Antibody variants against the sporulation protein YabP

The antibody covers a surface of YabP, a sporulation protein from Bacillota, that consists mostly of beta strands. An acidic stretch lies beside a patch of hydrophobic side chains, with backbone groups open to hydrogen bonding.

Target sequence: MEDKDFDGAEGHVVTITNREQVSIGGVIHVDSFDDQEIIVDTDLGTLNLKGEDLHIKQLSLDEGYLEVEGVVNSVAYSIRPKGRGERAKSLLERILR

The binder is an Fv with a heavy chain (HC) and a light chain (LC), starting from: VH: QVQLVQSGAEVKKPGASVKVSCKGSGYRFDGMSLHWVRQAPGQRLEWIGEINPKKGRTKYNQKFKGRVTLTVDISASTAYMELSSLRSEDTAVYYCARLNLESLYALDIWGQGTLVTVSS VL: DVVMTQSPLSLPVTPGEPASISCRSSQSLQYREGFNYLNWYLQKPGQSPQLLIYGASNRASGVPDRFSGSGSGTDFTLKISRVEAEDVGVYYCMQNVQRPYTFGQGTKVEIK

Backbone model:
Amino acid sequence: MEDKDFDGAEGHVVTITNREQVSIGGVIHVDSFDDQEIIVDTDLGTLNLKGEDLHIKQLSLDEGYLEVEGVVNSVAYSIRPKGRGERAKSLLERILR
Amino acid sequence: QVQLVQSGAEVKKPGASVKVSCKGSGYRFDGMSLHWVRQAPGQRLEWIGEINPKKGRTKYNQKFKGRVTLTVDISASTAYMELSSLRSEDTAVYYCARLNLESLYALDIWGQGTLVTVSS
Amino acid sequence: DVVMTQSPLSLPVTPGEPASISCRSSQSLQYREGFNYLNWYLQKPGQSPQLLIYGASNRASGVPDRFSGSGSGTDFTLKISRVEAEDVGVYYCMQNVQRPYTFGQGTKVEIK
């Protein structure tokens, strides 16, 4: 079993447990964070997490991992327009949907 | 390098208003909350409030309810704190400070402070 | 509001000797099973506060390793293993687990 050799298969993943905990993999950058909203950049788009009393439980930007606790109200992606030469971005957008 | 540079000292009479500016540079200004803290002579630090520059969301210490307004001009990378109905006990050094997510929401970079003196 | 209580309020020190500052909060600074939202600041004479320790025990960038923080829940300690002359000033603990954020009274460290 060579799962580590296929780290590309671990891309961006979001896990929501009991609306109280969110684990986010594939994190490139945390763009904005307060107790009601987290905006996270990923290879597959910008993720908006909205909630109440949000706190970081774990953070490793080296591993691209973020774990948040609090009340989870919504998770949404925004996909920004790119130039027409961005073929890889178009493929990733299809994978997202 | 990350910097927060504040406007200069102010002398005000009771009942007036003051508006202190805080210009950020060297980081994504709209990415992190900007906080305001004051220190009256010989007193502990006192949190005034915060603003999320991207969303415009503010939170205020209820002690200042109705007298403080936090705003931001993202294009100028500048935050403002306005305190109205000034009293002598508002005499203090006012600081802006940046919240840093990588420091578990600690206020990691502070402006140099702005002395506001309220006297008749 | 979370009340933060420091002791001692005044701490005369001899350079080269250790120092210890205590901070107690009126309620837990640990959010669920996560981090303790307790920070330590040093305000040197005439300067703005500078962050020393965040999350109870993590040194901020550029802070010498003679500074260490410990504790959890409601009881926290800042230690300086060997005090240097540039360490004089007022040390504050601060909680950022809930609004309003609150500070301790300060501990004035000075050369005796």

All structures and outcomes here are predictions, with no affinity measurement behind them. Numbering runs sequentially along each chain rather than by an antibody scheme. Binder residues carry HC or LC, and unprefixed residues belong to YabP. Each design is made from, and compared with, the best one so far, called the template.

What happens when HC N52H, HC E102V and LC V97T are made together?

Result: The design comes out behind in the prediction. In the template, HC N52 hydrogen-bonds to D34, HC E102 grazes L61, and the LC V97 backbone bonds to H55. The variant cannot be placed reliably on the target, so no single mutation can be blamed.

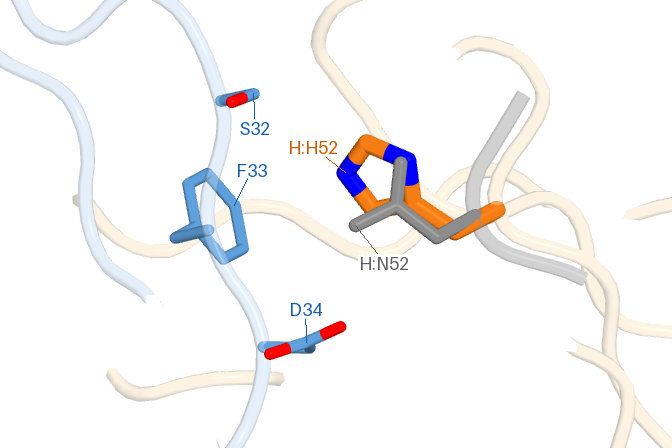
HC N52H is shown with the old side chain in gray, the new one in orange, and target S32, F33 and D34 in blue. Here and below, any dashes link polar atoms that lie close in one sampled model; the text follows the consensus of the predictions, so the two can differ.

How does the pair HC Y105R and LC Y37S fare?

Result: Predicted affinity falls. HC Y105 rests against F33 and I56, LC Y37 rests against H55, and both hydrogen-bond to the I56 backbone. Losing the rings plausibly strips away this packing, though the variant's binding geometry is uncertain.

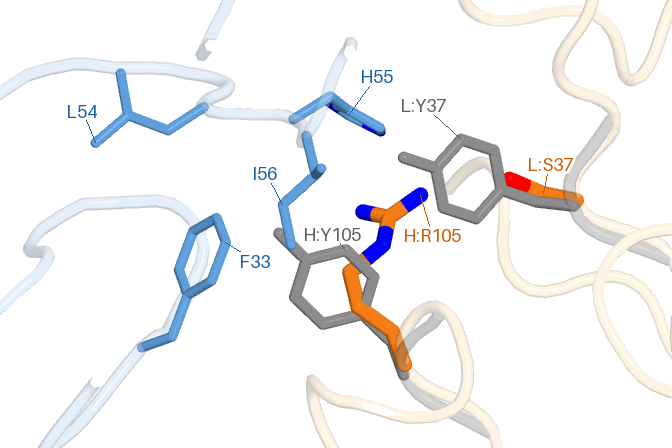
HC Y105R and LC Y37S are laid onto the template's pose near target F33, H55 and I56.

What does HC E102R do?

Result: The charge reversal is computed to be unfavorable. HC E102, in the third heavy-chain loop, only skims L61, and the variant has no dependable pose, so the contacts leave this loss unexplained.

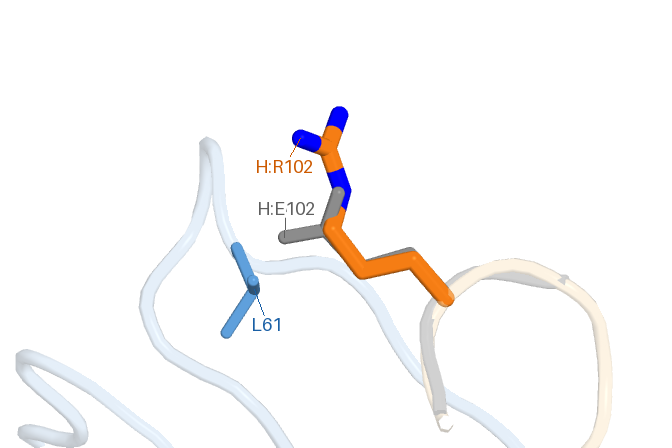
HC E102R is overlaid on the template's pose beside target L61.

What about LC R99S, in the third light-chain loop?

Result: Predicted affinity is about the same, and the template stays. The arginine lies against D35, while serine finds no lasting partner. Elsewhere, HC K54 trades its salt bridge with D31 for packing against I39. The arginine's contact appears dispensable in this setting.

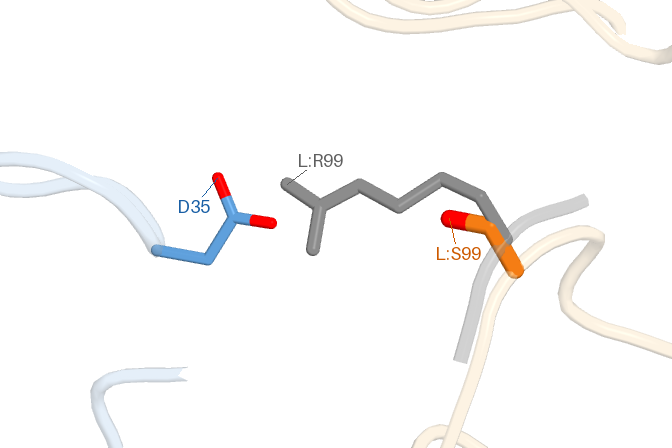
LC R99S appears next to target D35.

How does HC R57Y affect the second heavy-chain loop's interaction with YabP?

Result: The modelled interaction gets weaker. HC R57 forms salt bridges with D34 and E37 and leans on Q36. The tyrosine's contacts are uncertain, but a neutral ring cannot replace that charge pairing, which likely explains the loss.

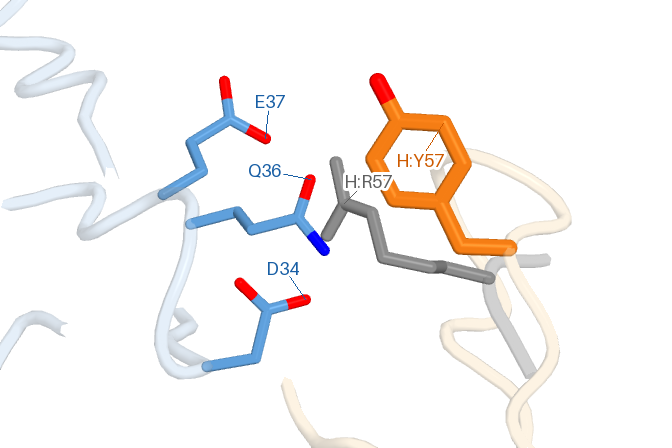
HC R57Y is drawn with target D34, Q36 and E37.

What follows from HC K59Y with LC Y37F?

Result: The pair is expected to reduce affinity. It removes the charge that HC K59 pairs with D35 and the hydroxyl of LC Y37, a residue that bonds to the I56 backbone. Either loss could matter, and no trustworthy pose emerges to tell them apart.

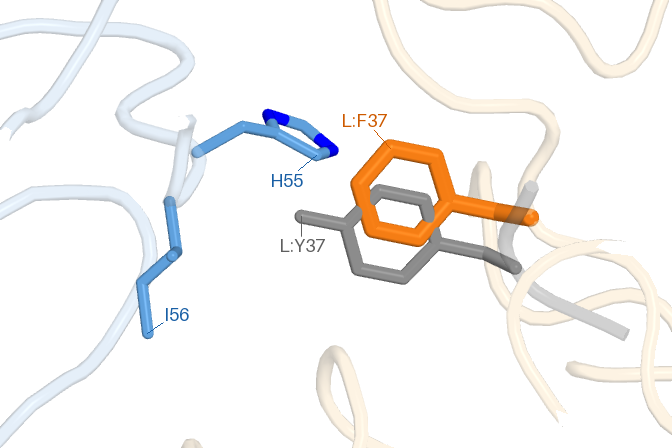
LC Y37F is shown beside target H55 and I56.

How do HC D30T and HC K59H perform together?

Result: Predicted affinity rises sharply, and this design becomes the template. HC D30 has no stable contact, whereas threonine brushes D31 and S32. HC H59 replaces the salt bridge to D35 with a hydrogen bond. HC N52 gains bonds to S32 and the F33 backbone, and LC Y37 gains one to H55, although losses include the bridge from HC R57 to E37. Removing a negative charge near D31 may relieve repulsion, but neither mutation is tested alone.

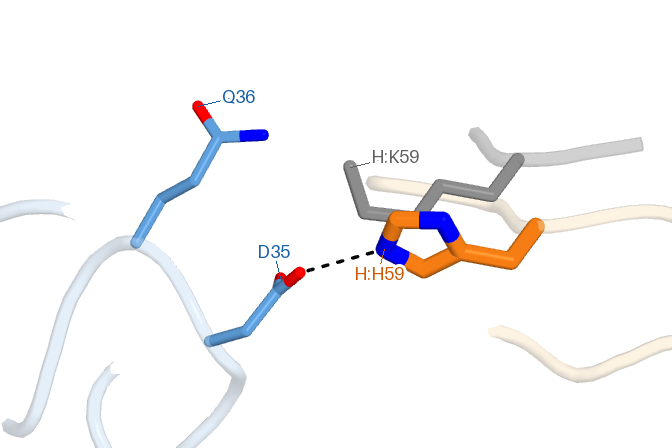
HC K59H appears with target D35 and Q36.

What is the effect of HC M32H, in the first heavy-chain loop?

Result: It comes out ahead in the prediction and is carried forward. Both side chains make only glancing contact with F33. However, HC T30 now hydrogen-bonds to the D31 backbone and HC E102 to the L61 backbone, suggesting an indirect benefit through the way the loops sit.

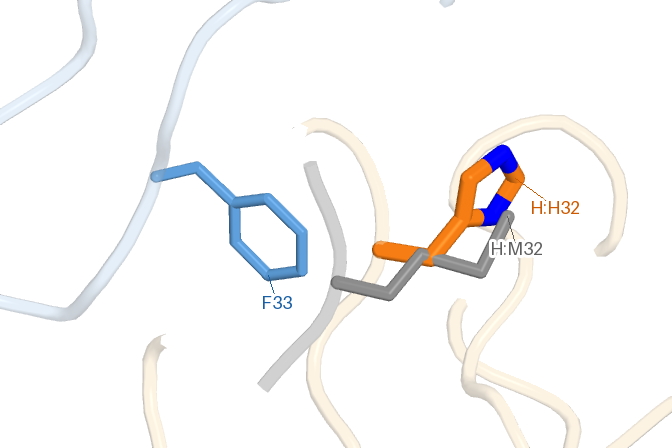
HC M32H is drawn near target F33.

What does LC F35N do in the first light-chain loop?

Result: The modelled interaction gets stronger, and the mutation joins the template. By this point the phenylalanine hardly reaches K57, while asparagine hydrogen-bonds to that residue's backbone. A small amide seems to suit this strand better than a loosely held ring, even though HC R28 loses its salt bridge with D31.

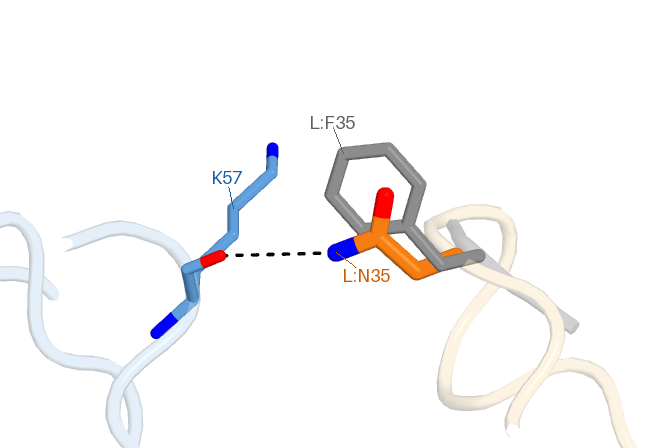
LC F35N is shown next to target K57.

How does the combination of HC H59K, HC L99V and HC L104F fare?

Result: It is expected to enhance affinity, and all three mutations are kept. HC K59 restores the salt bridge to D35, which the histidine now scarcely contacts. HC V99 sits against F33 as leucine does, and HC position 104 still only grazes K57. Bridges from HC R28 to D31 and HC R57 to E37 return, while one from LC R99 to D35 goes. Better charge pairing is a plausible cause, but the credit belongs to the set.

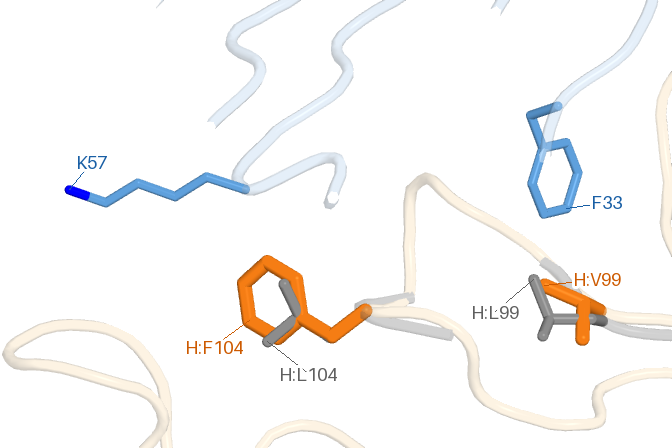
HC L99V and HC L104F appear with target F33 and K57.

What happens with HC E102I?

Result: Predicted affinity falls steeply. In this template, glutamate lies against L59 and L61 and hydrogen-bonds to the L61 backbone. Isoleucine keeps only the L59 contact. Despite its leucine neighbors, this position apparently benefits from a long side chain with a polar tip.

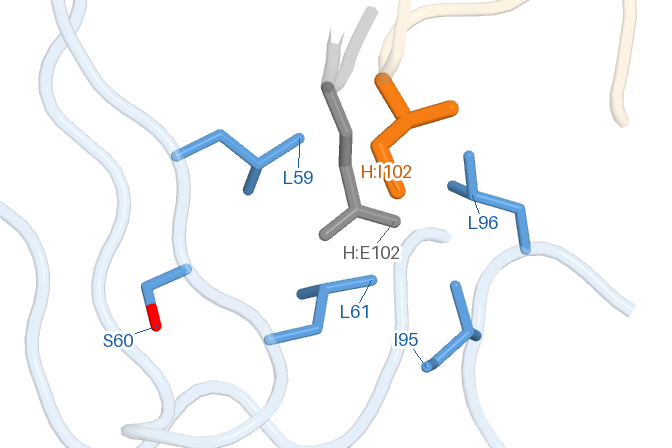
HC E102I is drawn with target residues including L59, S60 and L61.

What comes of combining HC T30H, HC R57N and LC Y31N?

Result: The design comes out far behind in the prediction. HC H30 bonds to the D31 side chain instead of its backbone, and LC N31 exchanges packing on H55 for a hydrogen bond. HC N57 gives up the salt bridges to D34 and E37, and the antibody shifts on the target. The lost charge is a likely contributor, given HC R57Y, but it is not isolated here.

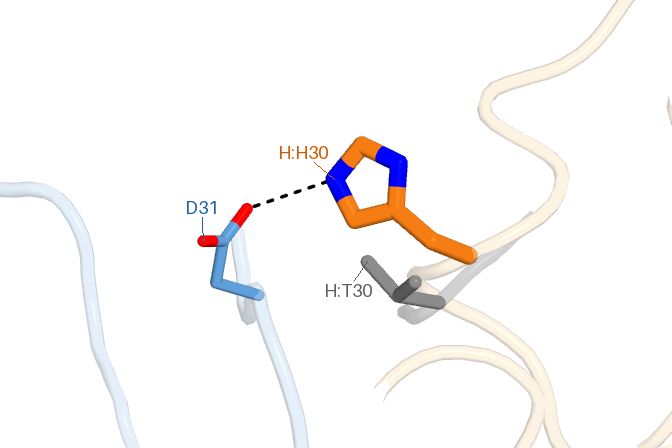
HC T30H is shown beside target D31.

How does HC K55W compare with the template?

Result: It is computed to be strongly unfavorable. Lysine forms a salt bridge with E37. Tryptophan hydrogen-bonds to E37 and spreads over it and S32, F33, D34 and I39, while HC R28, HC T30 and HC S33 each lose contact with a partner. The wider coverage seems a poor trade for the charge and the neighboring loop's fit.

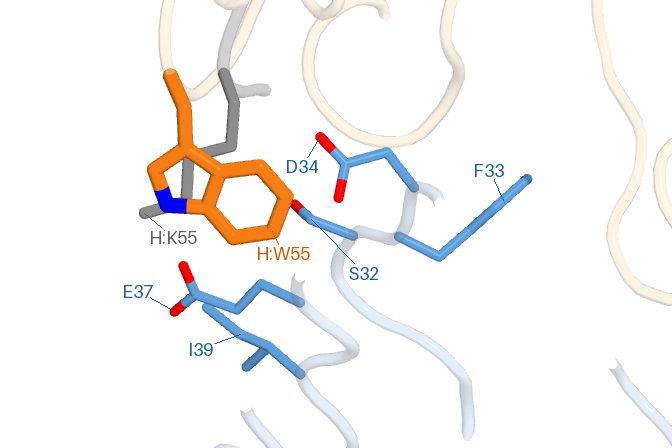
HC K55W appears among target S32, F33, D34, E37 and I39.

What does HC R28S change?

Result: The modelled interaction gets much weaker. Arginine rests on H29 and forms a salt bridge with D31, but serine holds on to nothing. It probably lacks both the reach and the charge for this end of the acidic stretch.

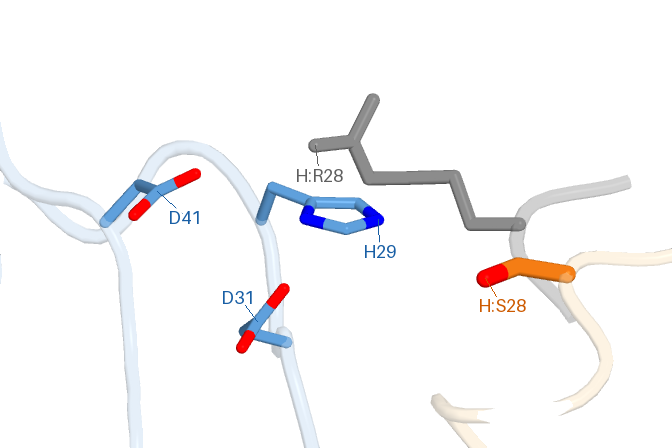
HC R28S is drawn with target H29, D31 and D41.

And HC G31N, in the same loop?

Result: It is expected to reduce affinity greatly. Glycine makes a backbone-to-backbone hydrogen bond with D31, whereas asparagine merely lies against that residue, and the adjacent bond from HC T30 also disappears. Having no side chain may be what lets the loop meet the strand so closely.

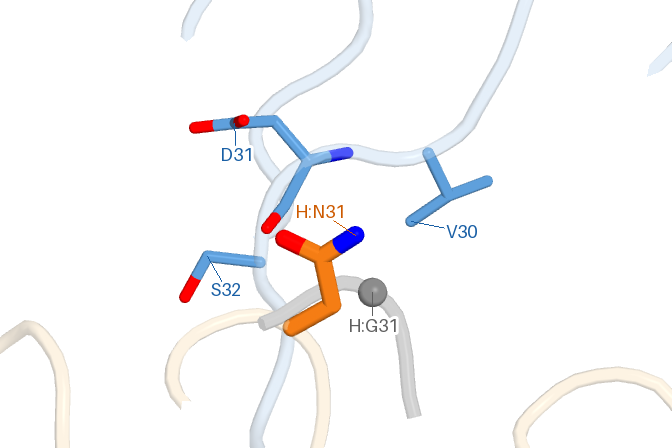
HC G31N is shown with target V30, D31 and S32.

How does LC Y31F fare?

Result: Predicted affinity is essentially unchanged, so the template keeps its tyrosine. Either ring sits against H55, suggesting that the hydroxyl adds little here.

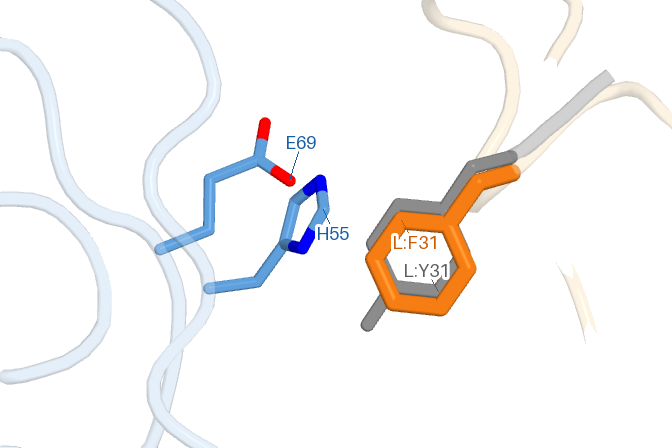
LC Y31F appears near target H55 and E69.

What do HC N52H and HC F104Y do together?

Result: The pair is computed to be highly unfavorable. Histidine preserves the asparagine's hydrogen bonds to S32 and the F33 backbone but loses the one to D34. HC Y104 settles against I56, where phenylalanine only skims K57. Both designs containing HC N52H fall behind, which casts suspicion on it, though it is never tried alone.

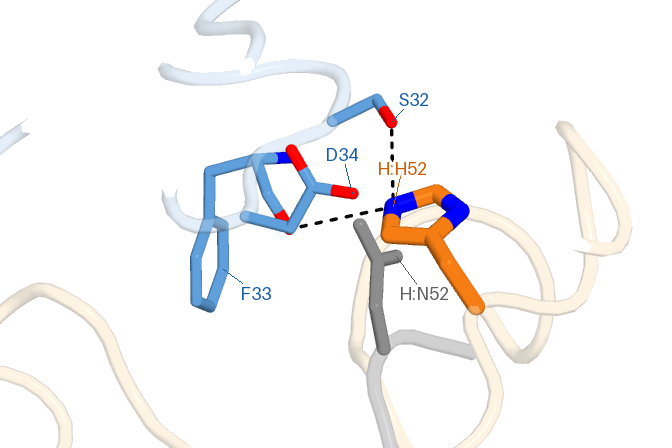
HC N52H is drawn beside target S32, F33 and D34.

What is the outcome of HC Y105E?

Result: Predicted affinity falls. Glutamate retains the tyrosine's contacts with F33, H55 and I56, including the backbone bond, and adds a hydrogen bond to H55. Placing a charge against hydrophobic residues may cost more than that bond returns, and HC T30 and HC N52 also lose bonds to the target backbone.

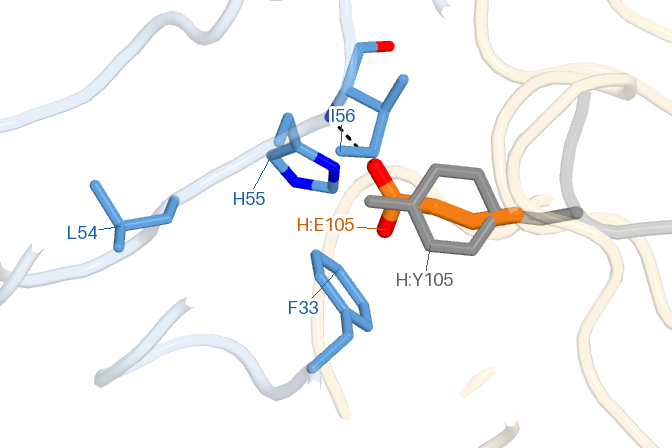
HC Y105E is shown with target F33, H55 and I56.

The best design overall carries HC D30T, HC M32H, HC L99V, HC L104F and LC F35N, with HC position 59 back at its original lysine. It comes out far ahead of the start in the prediction, and its interface is modelled with confidence.

Its sequence: VH: QVQLVQSGAEVKKPGASVKVSCKGSGYRFTGHSLHWVRQAPGQRLEWIGEINPKKGRTKYNQKFKGRVTLTVDISASTAYMELSSLRSEDTAVYYCARVNLESFYALDIWGQGTLVTVSS VL: DVVMTQSPLSLPVTPGEPASISCRSSQSLQYREGNNYLNWYLQKPGQSPQLLIYGASNRASGVPDRFSGSGSGTDFTLKISRVEAEDVGVYYCMQNVQRPYTFGQGTKVEIK

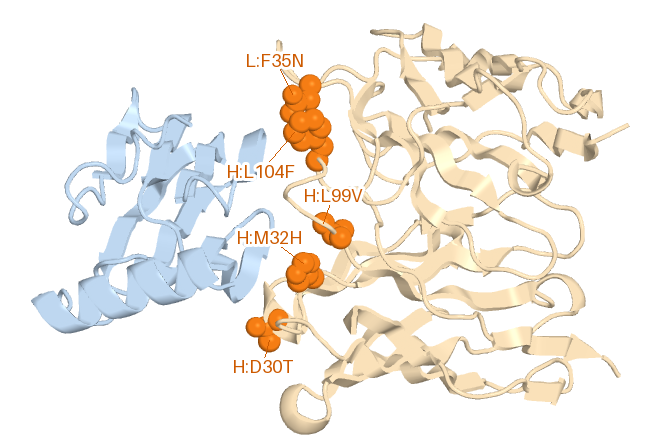
The whole final complex shows the target in pale blue and the binder in pale orange, with side chains that differ from the start as orange spheres.

What, then, does YabP want from a binder? The predictions favor long, positive side chains along the acidic stretch: HC R28 for D31, HC K55 and HC R57 for E37, HC R57 also for D34 and, on less direct evidence, HC K59 for D35. They also favor hydrogen bonds to the target backbone, made by small polar residues at HC T30, HC N52 and LC N35, by glycine at HC G31 and by glutamate at HC E102.

On the hydrophobic patch, the modelled complex sets HC V99, HC L101 and the aromatic HC Y105 around F33, with the latter two also reaching I56. The rings of LC Y31 and LC Y37 meet H55, and phenylalanine serves about as well at LC position 31. The predictions argue against removing the heavy chain's positive charges, adding a side chain at HC G31, replacing HC E102 with a hydrophobic or positive residue, and putting an acid at HC position 105 or, possibly, HC position 30.